The target is a YolD-like family protein from Rummeliibacillus: MPLGFPKPKRVKKSAKHPDRDEFDLEELAMTLNEAMNTNKTYSFAIFIQDEPIVGKVTKMDPNTKLITIQRYGEIFKAHFLDILKVNSYEG

The starting design is an 88-residue minibinder: MILLFLKRYLRFMRRRKKSERGREQALQQLRILAEFVFDAMMEQREDLGGSSPEEKARFIRQMQRFRRSFDRFIDEEEREVRKLEKQN

The predicted pose of the binder on its target:
């Protein structure tokens, strides 16, 4: 069972959700697309979660804005705006 | 802005893929990415609240202008690829 379904992005505002301009959003989208195309493992910092999610981007859905991150058969979905940072994974 | 960054990305992808199929995939991917960013900006504006009808109208005009520039950019990229295919 997946632990800790991420909360919907539309929960009452958290003071910790960062303000991101169009440059930041462009860079995020480009990074996610490259991660999907290269099929490499990355580490994702997710809004409200203390631990990063590690996995490969397998889908970017422009209708729902959900990004699918897969790890050893587990599927985790995060809204594009809830992905705070994407880092290389050495592991 | 959005247009400049995506233009650079498309040119980078075009140089890595020279086939007609590779070009099509790059153009389709660029449209998907632009849709992601465009919709995310709209959603972010809604979440902040406080948008008057006038502010929304101005934002829509700005996005329409962006789409026109984006379409022109895509047309230019397609023409450039055709030139290279005809020479080689």
């Amino acid at each position: 069972m997946p632990l800790g379904f991420p909360k919907p992005k539309r929960v009452k505002k958290s003071a910790k959700h960062p303000d991101r301009d169009e440059f930041d959003l462009e860079e995020l989208a480009m990074t996610l697309n490259e991660a999907m195309n290269t099929n490499k493992t990355y580490s994702f910092a997710i809004f409200i979660q203390d631990e990063p999610i590690v996995g490969k981007v397998t889908k970017m859905d422009p209708n729902t804005k959900l990004i699918t991150i897969q790890r050893y058969g587990e599927i985790f979905k995060a809204h594009f705006l809830d992905i705070l940072k994407v880092n290389s994974y050495e592991g | 802005m959005i247009l400049l960054f995506l233009k650079r990305y498309l040119r980078f992808m075009r140089r890595r893929k020279k086939s007609e199929r590779g070009r099509e995939q790059a153009l389709q991917q660029l449209r998907i990415l632009a849709e992601f960013v465009f919709d995310a900006m709209m959603e972010q504006r809604e979440d902040l609240g406080g948008s008057s009808p006038e502010e929304k109208a101005r934002f829509i005009r700005q996005m329409q202008r962006f789409r026109r520039s984006f379409d022109r950019f895509i047309d230019e990229e397609e023409r450039e690829v055709r030139k290279l295919e005809k020479q080689n």

The site on the target combines a helical stretch (E22 to N37), a region with hydrophobic side chains (M60, P62, I67, F80 and L81) next to K65 and H79, and a polar loop (A15 to R20). The binder faces it with its first two helices. All structures and outcomes here are computed, and no affinity has been measured. Each variant is compared with the template, the best design up to that point.

Does the binder edit V37A improve or worsen binding to the target?

Prediction: It worsens it greatly. In the template, V37 on helix 2 rests against target L25 and E26, and with alanine the complex can no longer be modelled reliably. Losing two methyl groups probably leaves a gap against the target helix.

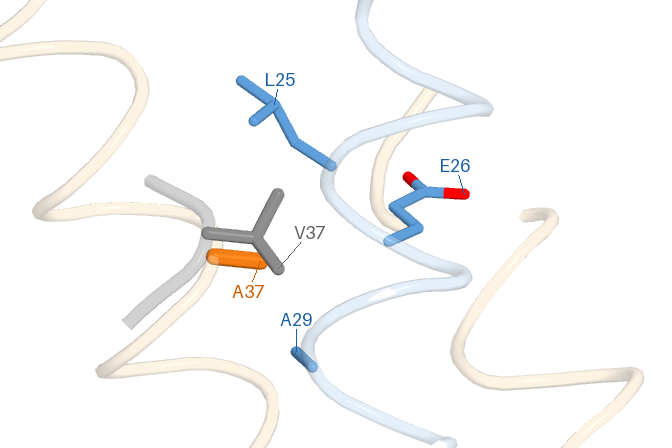
V37A is shown near target L25, E26 and A29, with the old side chain gray, the new one orange and target residues blue. Each close-up shows one of several predicted models, with close polar atoms joined by dashes; the text goes by what most predictions agree on, which may be fewer bonds.

Does F36A hurt or help binding?

Prediction: It hurts badly. Binder F36, on helix 2, nestles among target M60, D61, P62, K65, I67 and F80. The variant has no dependable placement on the target, likely because a methyl group cannot fill the pocket the ring occupied.

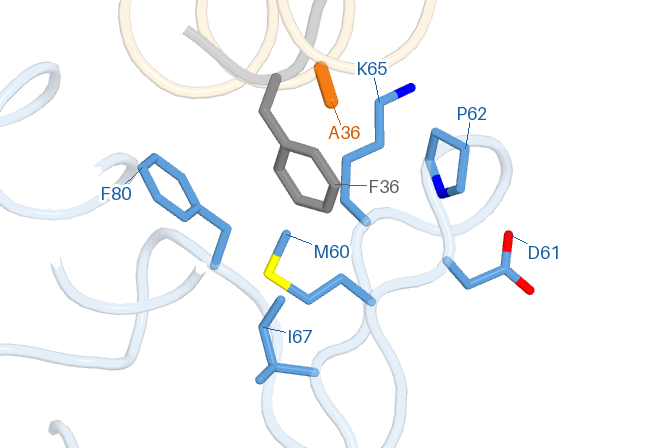
F36A is shown with target M60, D61, P62, K65, I67 and F80.

Does A40K favour or disfavour binding?

Prediction: It strongly disfavours binding. A40, a turn beyond F36, lies against target F80 and L81. With lysine, the binder's position becomes uncertain. A long, charged side chain probably finds neither room nor a polar partner in this hydrophobic spot.

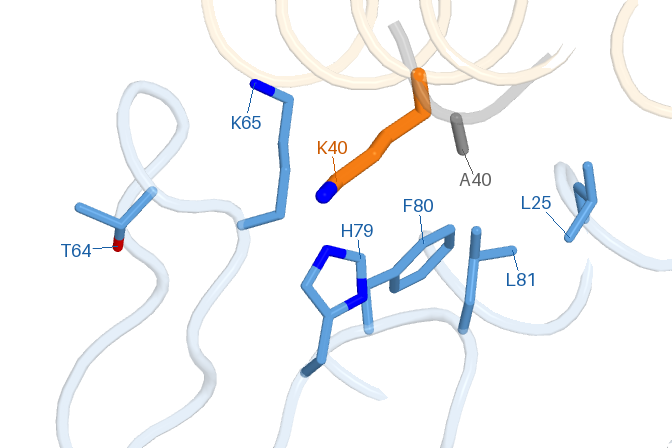
A40K, laid onto the template's pose, is shown near target L25, F80 and L81.

Should I prioritize Q44S when choosing which binders to make?

Prediction: No, expected binding falls. Q44, further along helix 2, hydrogen-bonds to the backbone of target R20. Serine is also polar but may be too short to reach, though the variant's model is too uncertain to confirm this.

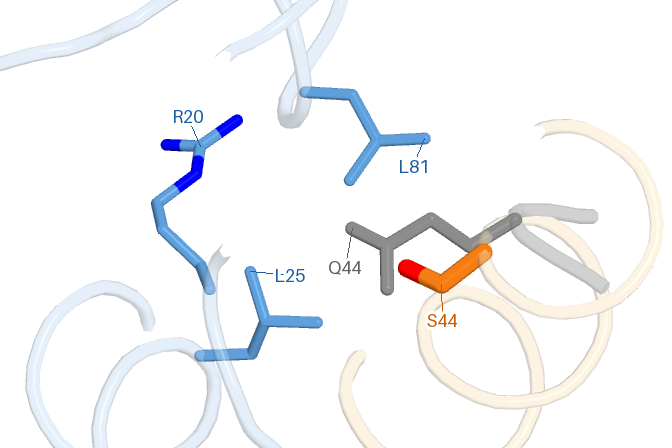
Q44S is shown with target R20, L25 and L81.

Can you tell me whether F36Q improves or worsens binding?

Prediction: It makes binding much worse. No trustworthy complex emerges once the ring leaves the pocket around target M60, I67 and F80. Glutamine restores some of the bulk that alanine lacks, but its polar amide seems a poor substitute for a broad hydrophobic face.

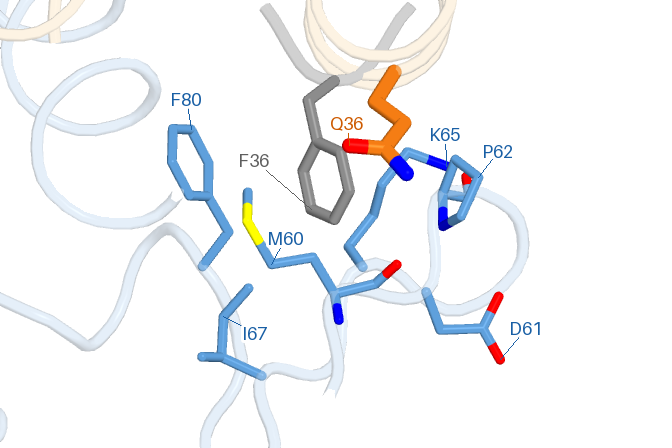
F36Q, laid onto the template's pose, is shown near target M60, P62, I67 and F80.

Do I32K, D39I and L48I together hurt or help?

Prediction: They hurt severely. On helix 2, I32 leans on target P62 and D39 forms a salt bridge with target K65, while L48, in the following loop, has no lasting contact. The variant does not dock convincingly. Adding a charge beside P62 and removing the partner of K65 could both contribute, but their effects are not separated.

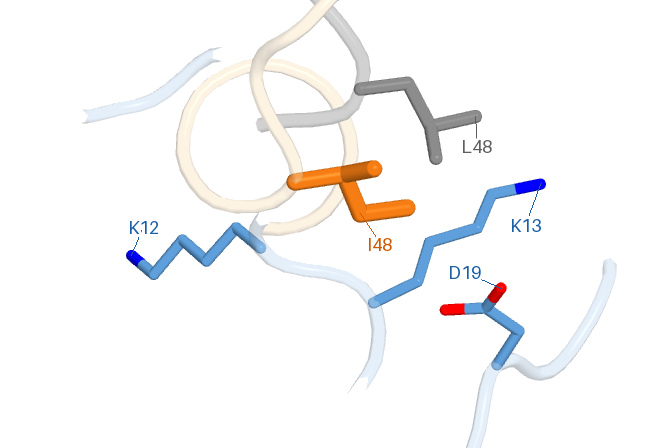
L48I is shown with target K12, K13 and D19.

Does combining L3I, F5Q and F36Q favour or disfavour binding?

Prediction: It heavily disfavours binding. L3, near the binder's N-terminus, only grazes target E26, whereas F5 on helix 1 lies against E26 and M30. The variant's placement is unreliable. Since F36Q alone already causes a large loss, this says little about the other two edits.

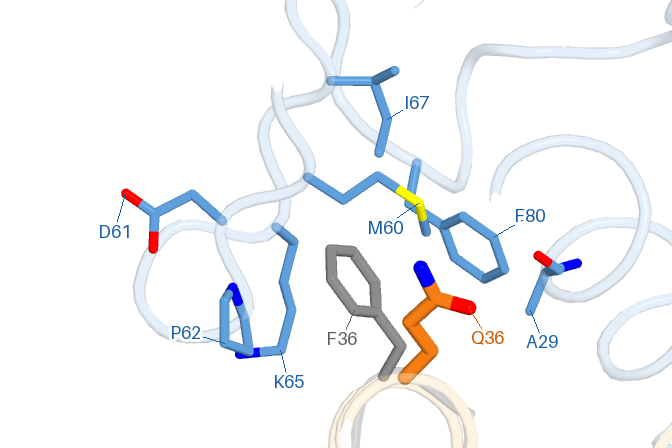
F36Q, with the variant laid onto the template's pose, is shown near target M60, I67 and F80.

Is Q44H worth prioritizing?

Prediction: No, expected binding drops sharply. Histidine can form hydrogen bonds, but its rigid ring may not present a polar group to the target's R20 backbone as glutamine does. No credible bound structure is available to check.

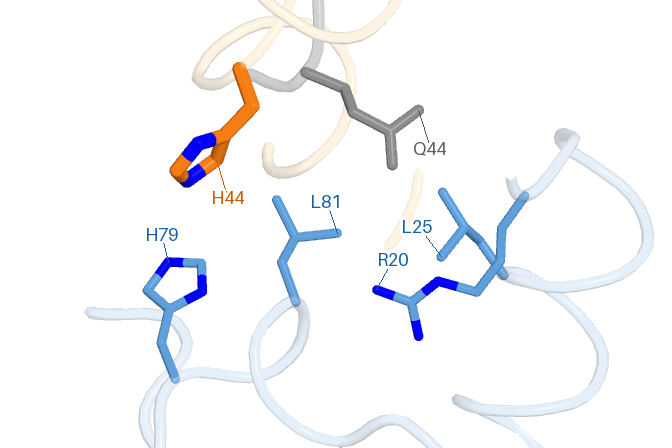
Q44H is shown with target R20, L25, H79 and L81.

Do L33F, D39K and M41P together improve or worsen binding?

Prediction: They worsen it greatly. In the template, L33 meets target A29 and N33, D39 pairs with K65, and M41 touches E22. The variant has no clear position on the target. Phenylalanine may crowd its neighbours, lysine may repel K65, and proline may bend helix 2, so no single edit can be blamed.

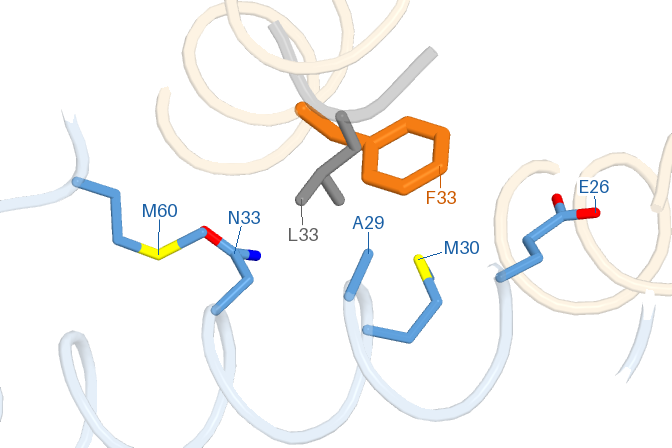
L33F is shown near target A29, M30, N33 and M60.

Does the set L6H, E43M and L48F hurt or help?

Prediction: Neither; binding looks about the same. On helix 2, E43 hydrogen-bonds to target H79, while M43 instead lies against H79 and L81. Binder Q44 also gains contact with L81, and binder E35 loses contact with P62. L6 on helix 1 brushes target E26 and M30, H6 brushes only E26, and position 48 stays disengaged. Gains and losses may cancel, and the template is unchanged.

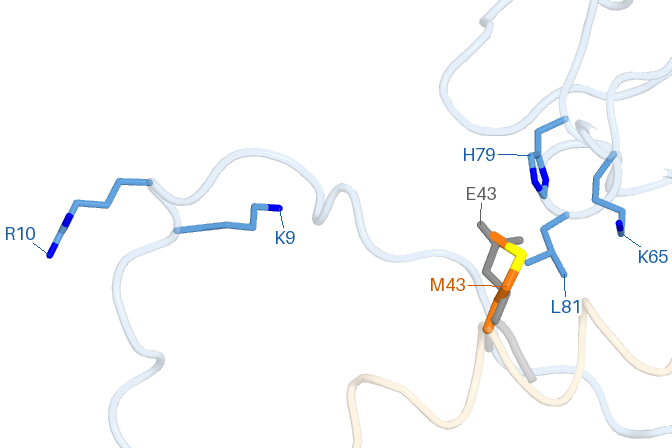
E43M is shown near target K65, H79 and L81.

Do L33K, E35D and L48W together favour or disfavour binding?

Prediction: They strongly disfavour it. The template's L33 sits against target A29 and N33, E35 touches P62, and L48 makes no sustained contact. The variant cannot be placed with confidence. Burying a lysine at position 33 is a plausible cause, though it is not tested alone.

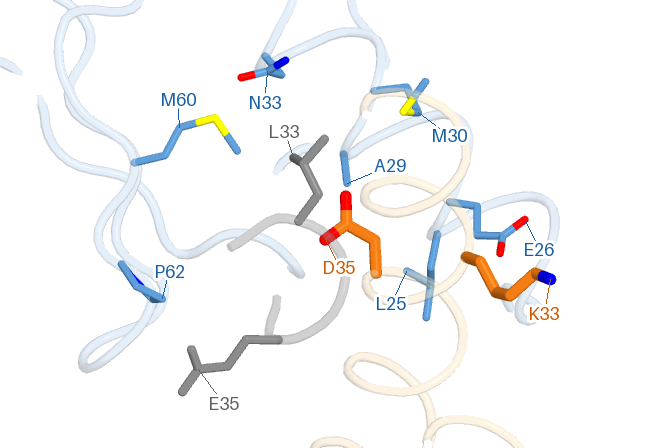
L33K and E35D, laid onto the template's pose, are shown near target A29, N33 and P62.

Should I prioritize Q44R?

Prediction: No, expected binding falls a long way. Arginine offers hydrogen-bond donors for the target's R20 backbone, but it is longer and charged, and the modelled complex is unreliable. With serine, histidine and arginine all faring worse, this position seems to suit glutamine's particular reach and neutral amide.

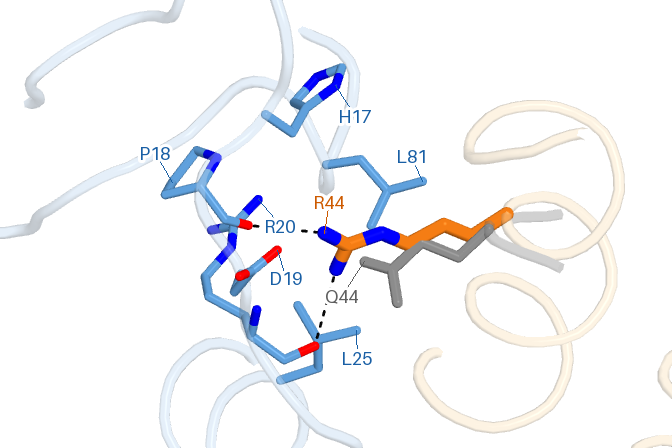
Q44R is shown near target H17, D19, R20 and L81.

Does V37E improve or worsen binding?

Prediction: It worsens it substantially. Glutamate would put a negative charge against target L25 and E26, with E22 nearby, and no convincing complex results. Together with V37A, this suggests that the position needs both hydrophobic character and enough bulk.

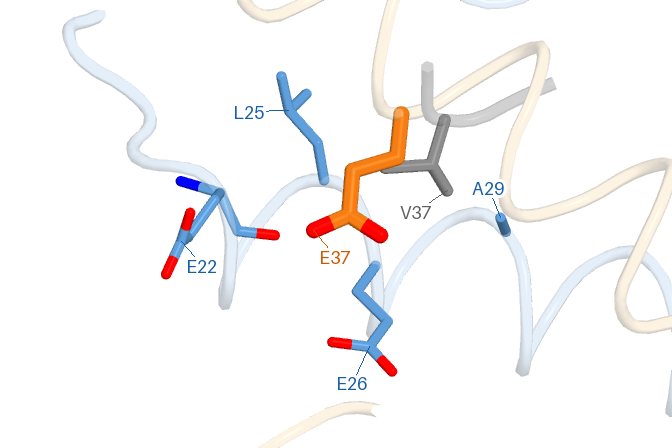
V37E is shown with target E22, L25, E26 and A29.

Say whether I2P hurts or helps binding.

Prediction: It helps greatly. I2, in the loop before helix 1, skims target E26, and P2 merely skims E22. The gains lie nearby: the backbone of binder L3 now hydrogen-bonds to E22, and L6 settles against E26 and bonds to it through its backbone. The first turn of a helix has unpaired NH groups that suit acidic side chains, and proline's rigidity may help present them. This variant becomes the template.

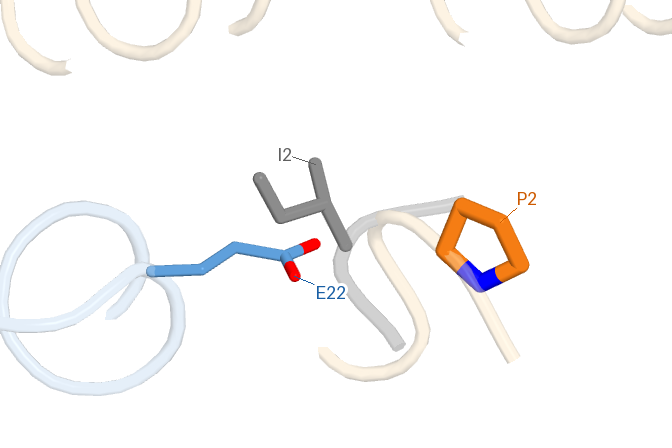
I2P is shown near target E22, with the old binder laid onto the new pose.

Does combining M13Q, E35D and D47E favour or disfavour binding?

Prediction: It favours binding. On helix 1, M13 only brushes target N33, whereas Q13 hydrogen-bonds to E34. At the end of helix 2, D47 just reaches target K16 in this template, while the longer E47 lies along K16 and hydrogen-bonds to H17, including its backbone. Position 35 grazes P62 and K65 either way. The new polar contacts could explain the gain, but neither edit is isolated. All three edits enter the template.

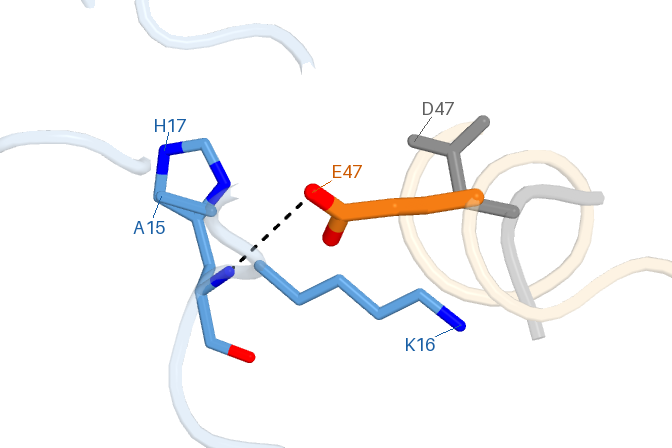
D47E is shown with target A15, K16 and H17.

Should I prioritize the combination of L6P, L33E and F36M?

Prediction: No, expected binding falls steeply. L6 lies against target E26 and M30 and donates a backbone hydrogen bond to E26, which proline cannot do. L33E puts a charge where leucine meets target A29, N33 and M60, and F36M takes the ring out of its pocket. Any of these could account for the variant's lack of a reliable placement.

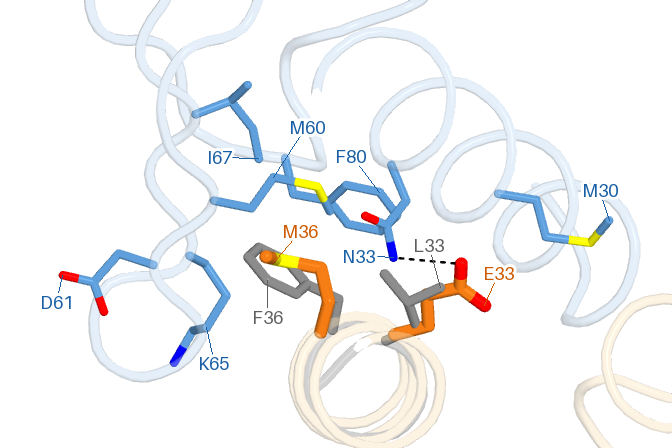
F36M and L33E are shown near target N33, M60, I67 and F80.

Can you tell me whether E24L improves or worsens binding?

Prediction: It improves it. Position 24, early in helix 2, has no persistent contact with the target as either glutamate or leucine, so contacts do not explain the gain. An effect on the binder's own helix is possible. E24L is carried into the template.

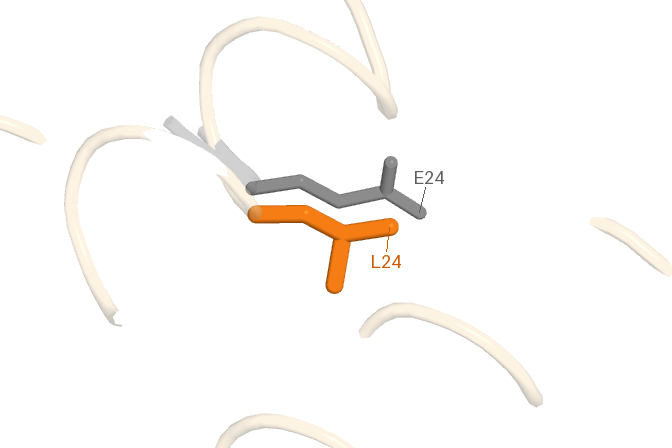
E24L is shown with no target residue close enough to be drawn.

Do R31Y, F36L and E47R together hurt or help?

Prediction: They hurt. L36 keeps contact with target M60, K65 and F80 but loses the ring's contacts with D61, P62 and I67. R47 still hydrogen-bonds to H17 and gains a salt bridge with target D82, but gives up K16 and the H17 backbone. Position 31 stays clear of the target. Elsewhere, binder Q44 gains a hydrogen bond to D19, and binder R16 loses its salt bridge with E34. An underfilled pocket would fit the other results at position 36, though the edits are not separated. The template stays as it is.

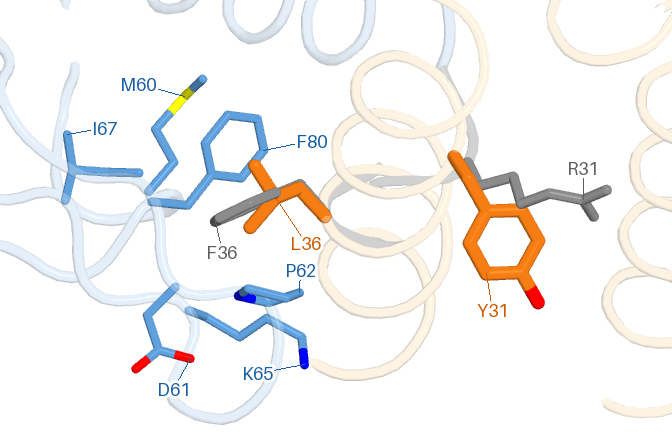
F36L and R31Y are shown with target M60, D61, P62, K65, I67 and F80.

The best design overall carries I2P, M13Q, E24L, E35D and D47E. It has a confidently modelled interface and is predicted to bind far better than the starting design.

Its sequence is: MPLLFLKRYLRFQRRRKKSERGRLQALQQLRILADFVFDAMMEQREELGGSSPEEKARFIRQMQRFRRSFDRFIDEEEREVRKLEKQN

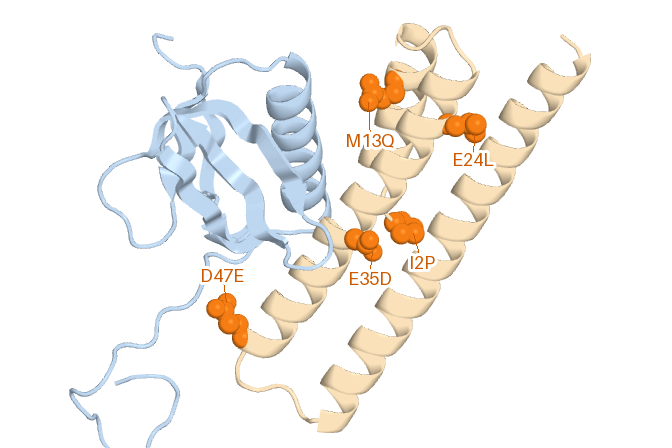
The final complex is shown with the target pale blue, the binder pale orange and the side chains that differ from the start as orange spheres.

For this target, the predictions favour a closely fitting hydrophobic face on binder helix 2. It needs the aromatic F36 in the pocket around target M60, I67 and F80, the branched V37 against L25 and E26, and the small A40 against F80 and L81. I32 and L33 extend this face and D39 pairs with target K65, although these three are changed only alongside other edits.

Around that core, the predictions favour glutamine at binder position 44 for the target's R20 backbone, and proline at position 2, with the start of helix 1 offering backbone hydrogen bonds to target E22 and E26. Binder F5, L6 and Y9 cover target M30, and Y9 and R16 engage E34. Glutamate at 47, reaching target K16 and H17, and glutamine at 13 are supported only as part of a group, while leucine at 24 is favoured for reasons the contacts do not reveal.

The predictions argue against smaller or polar side chains at binder positions 36 and 37, burying charge at 37 or 40, and replacing Q44. Charges at 32 or 33 and prolines at 6 or 41 also call for caution, since each appears only in a combination with much weaker predicted binding.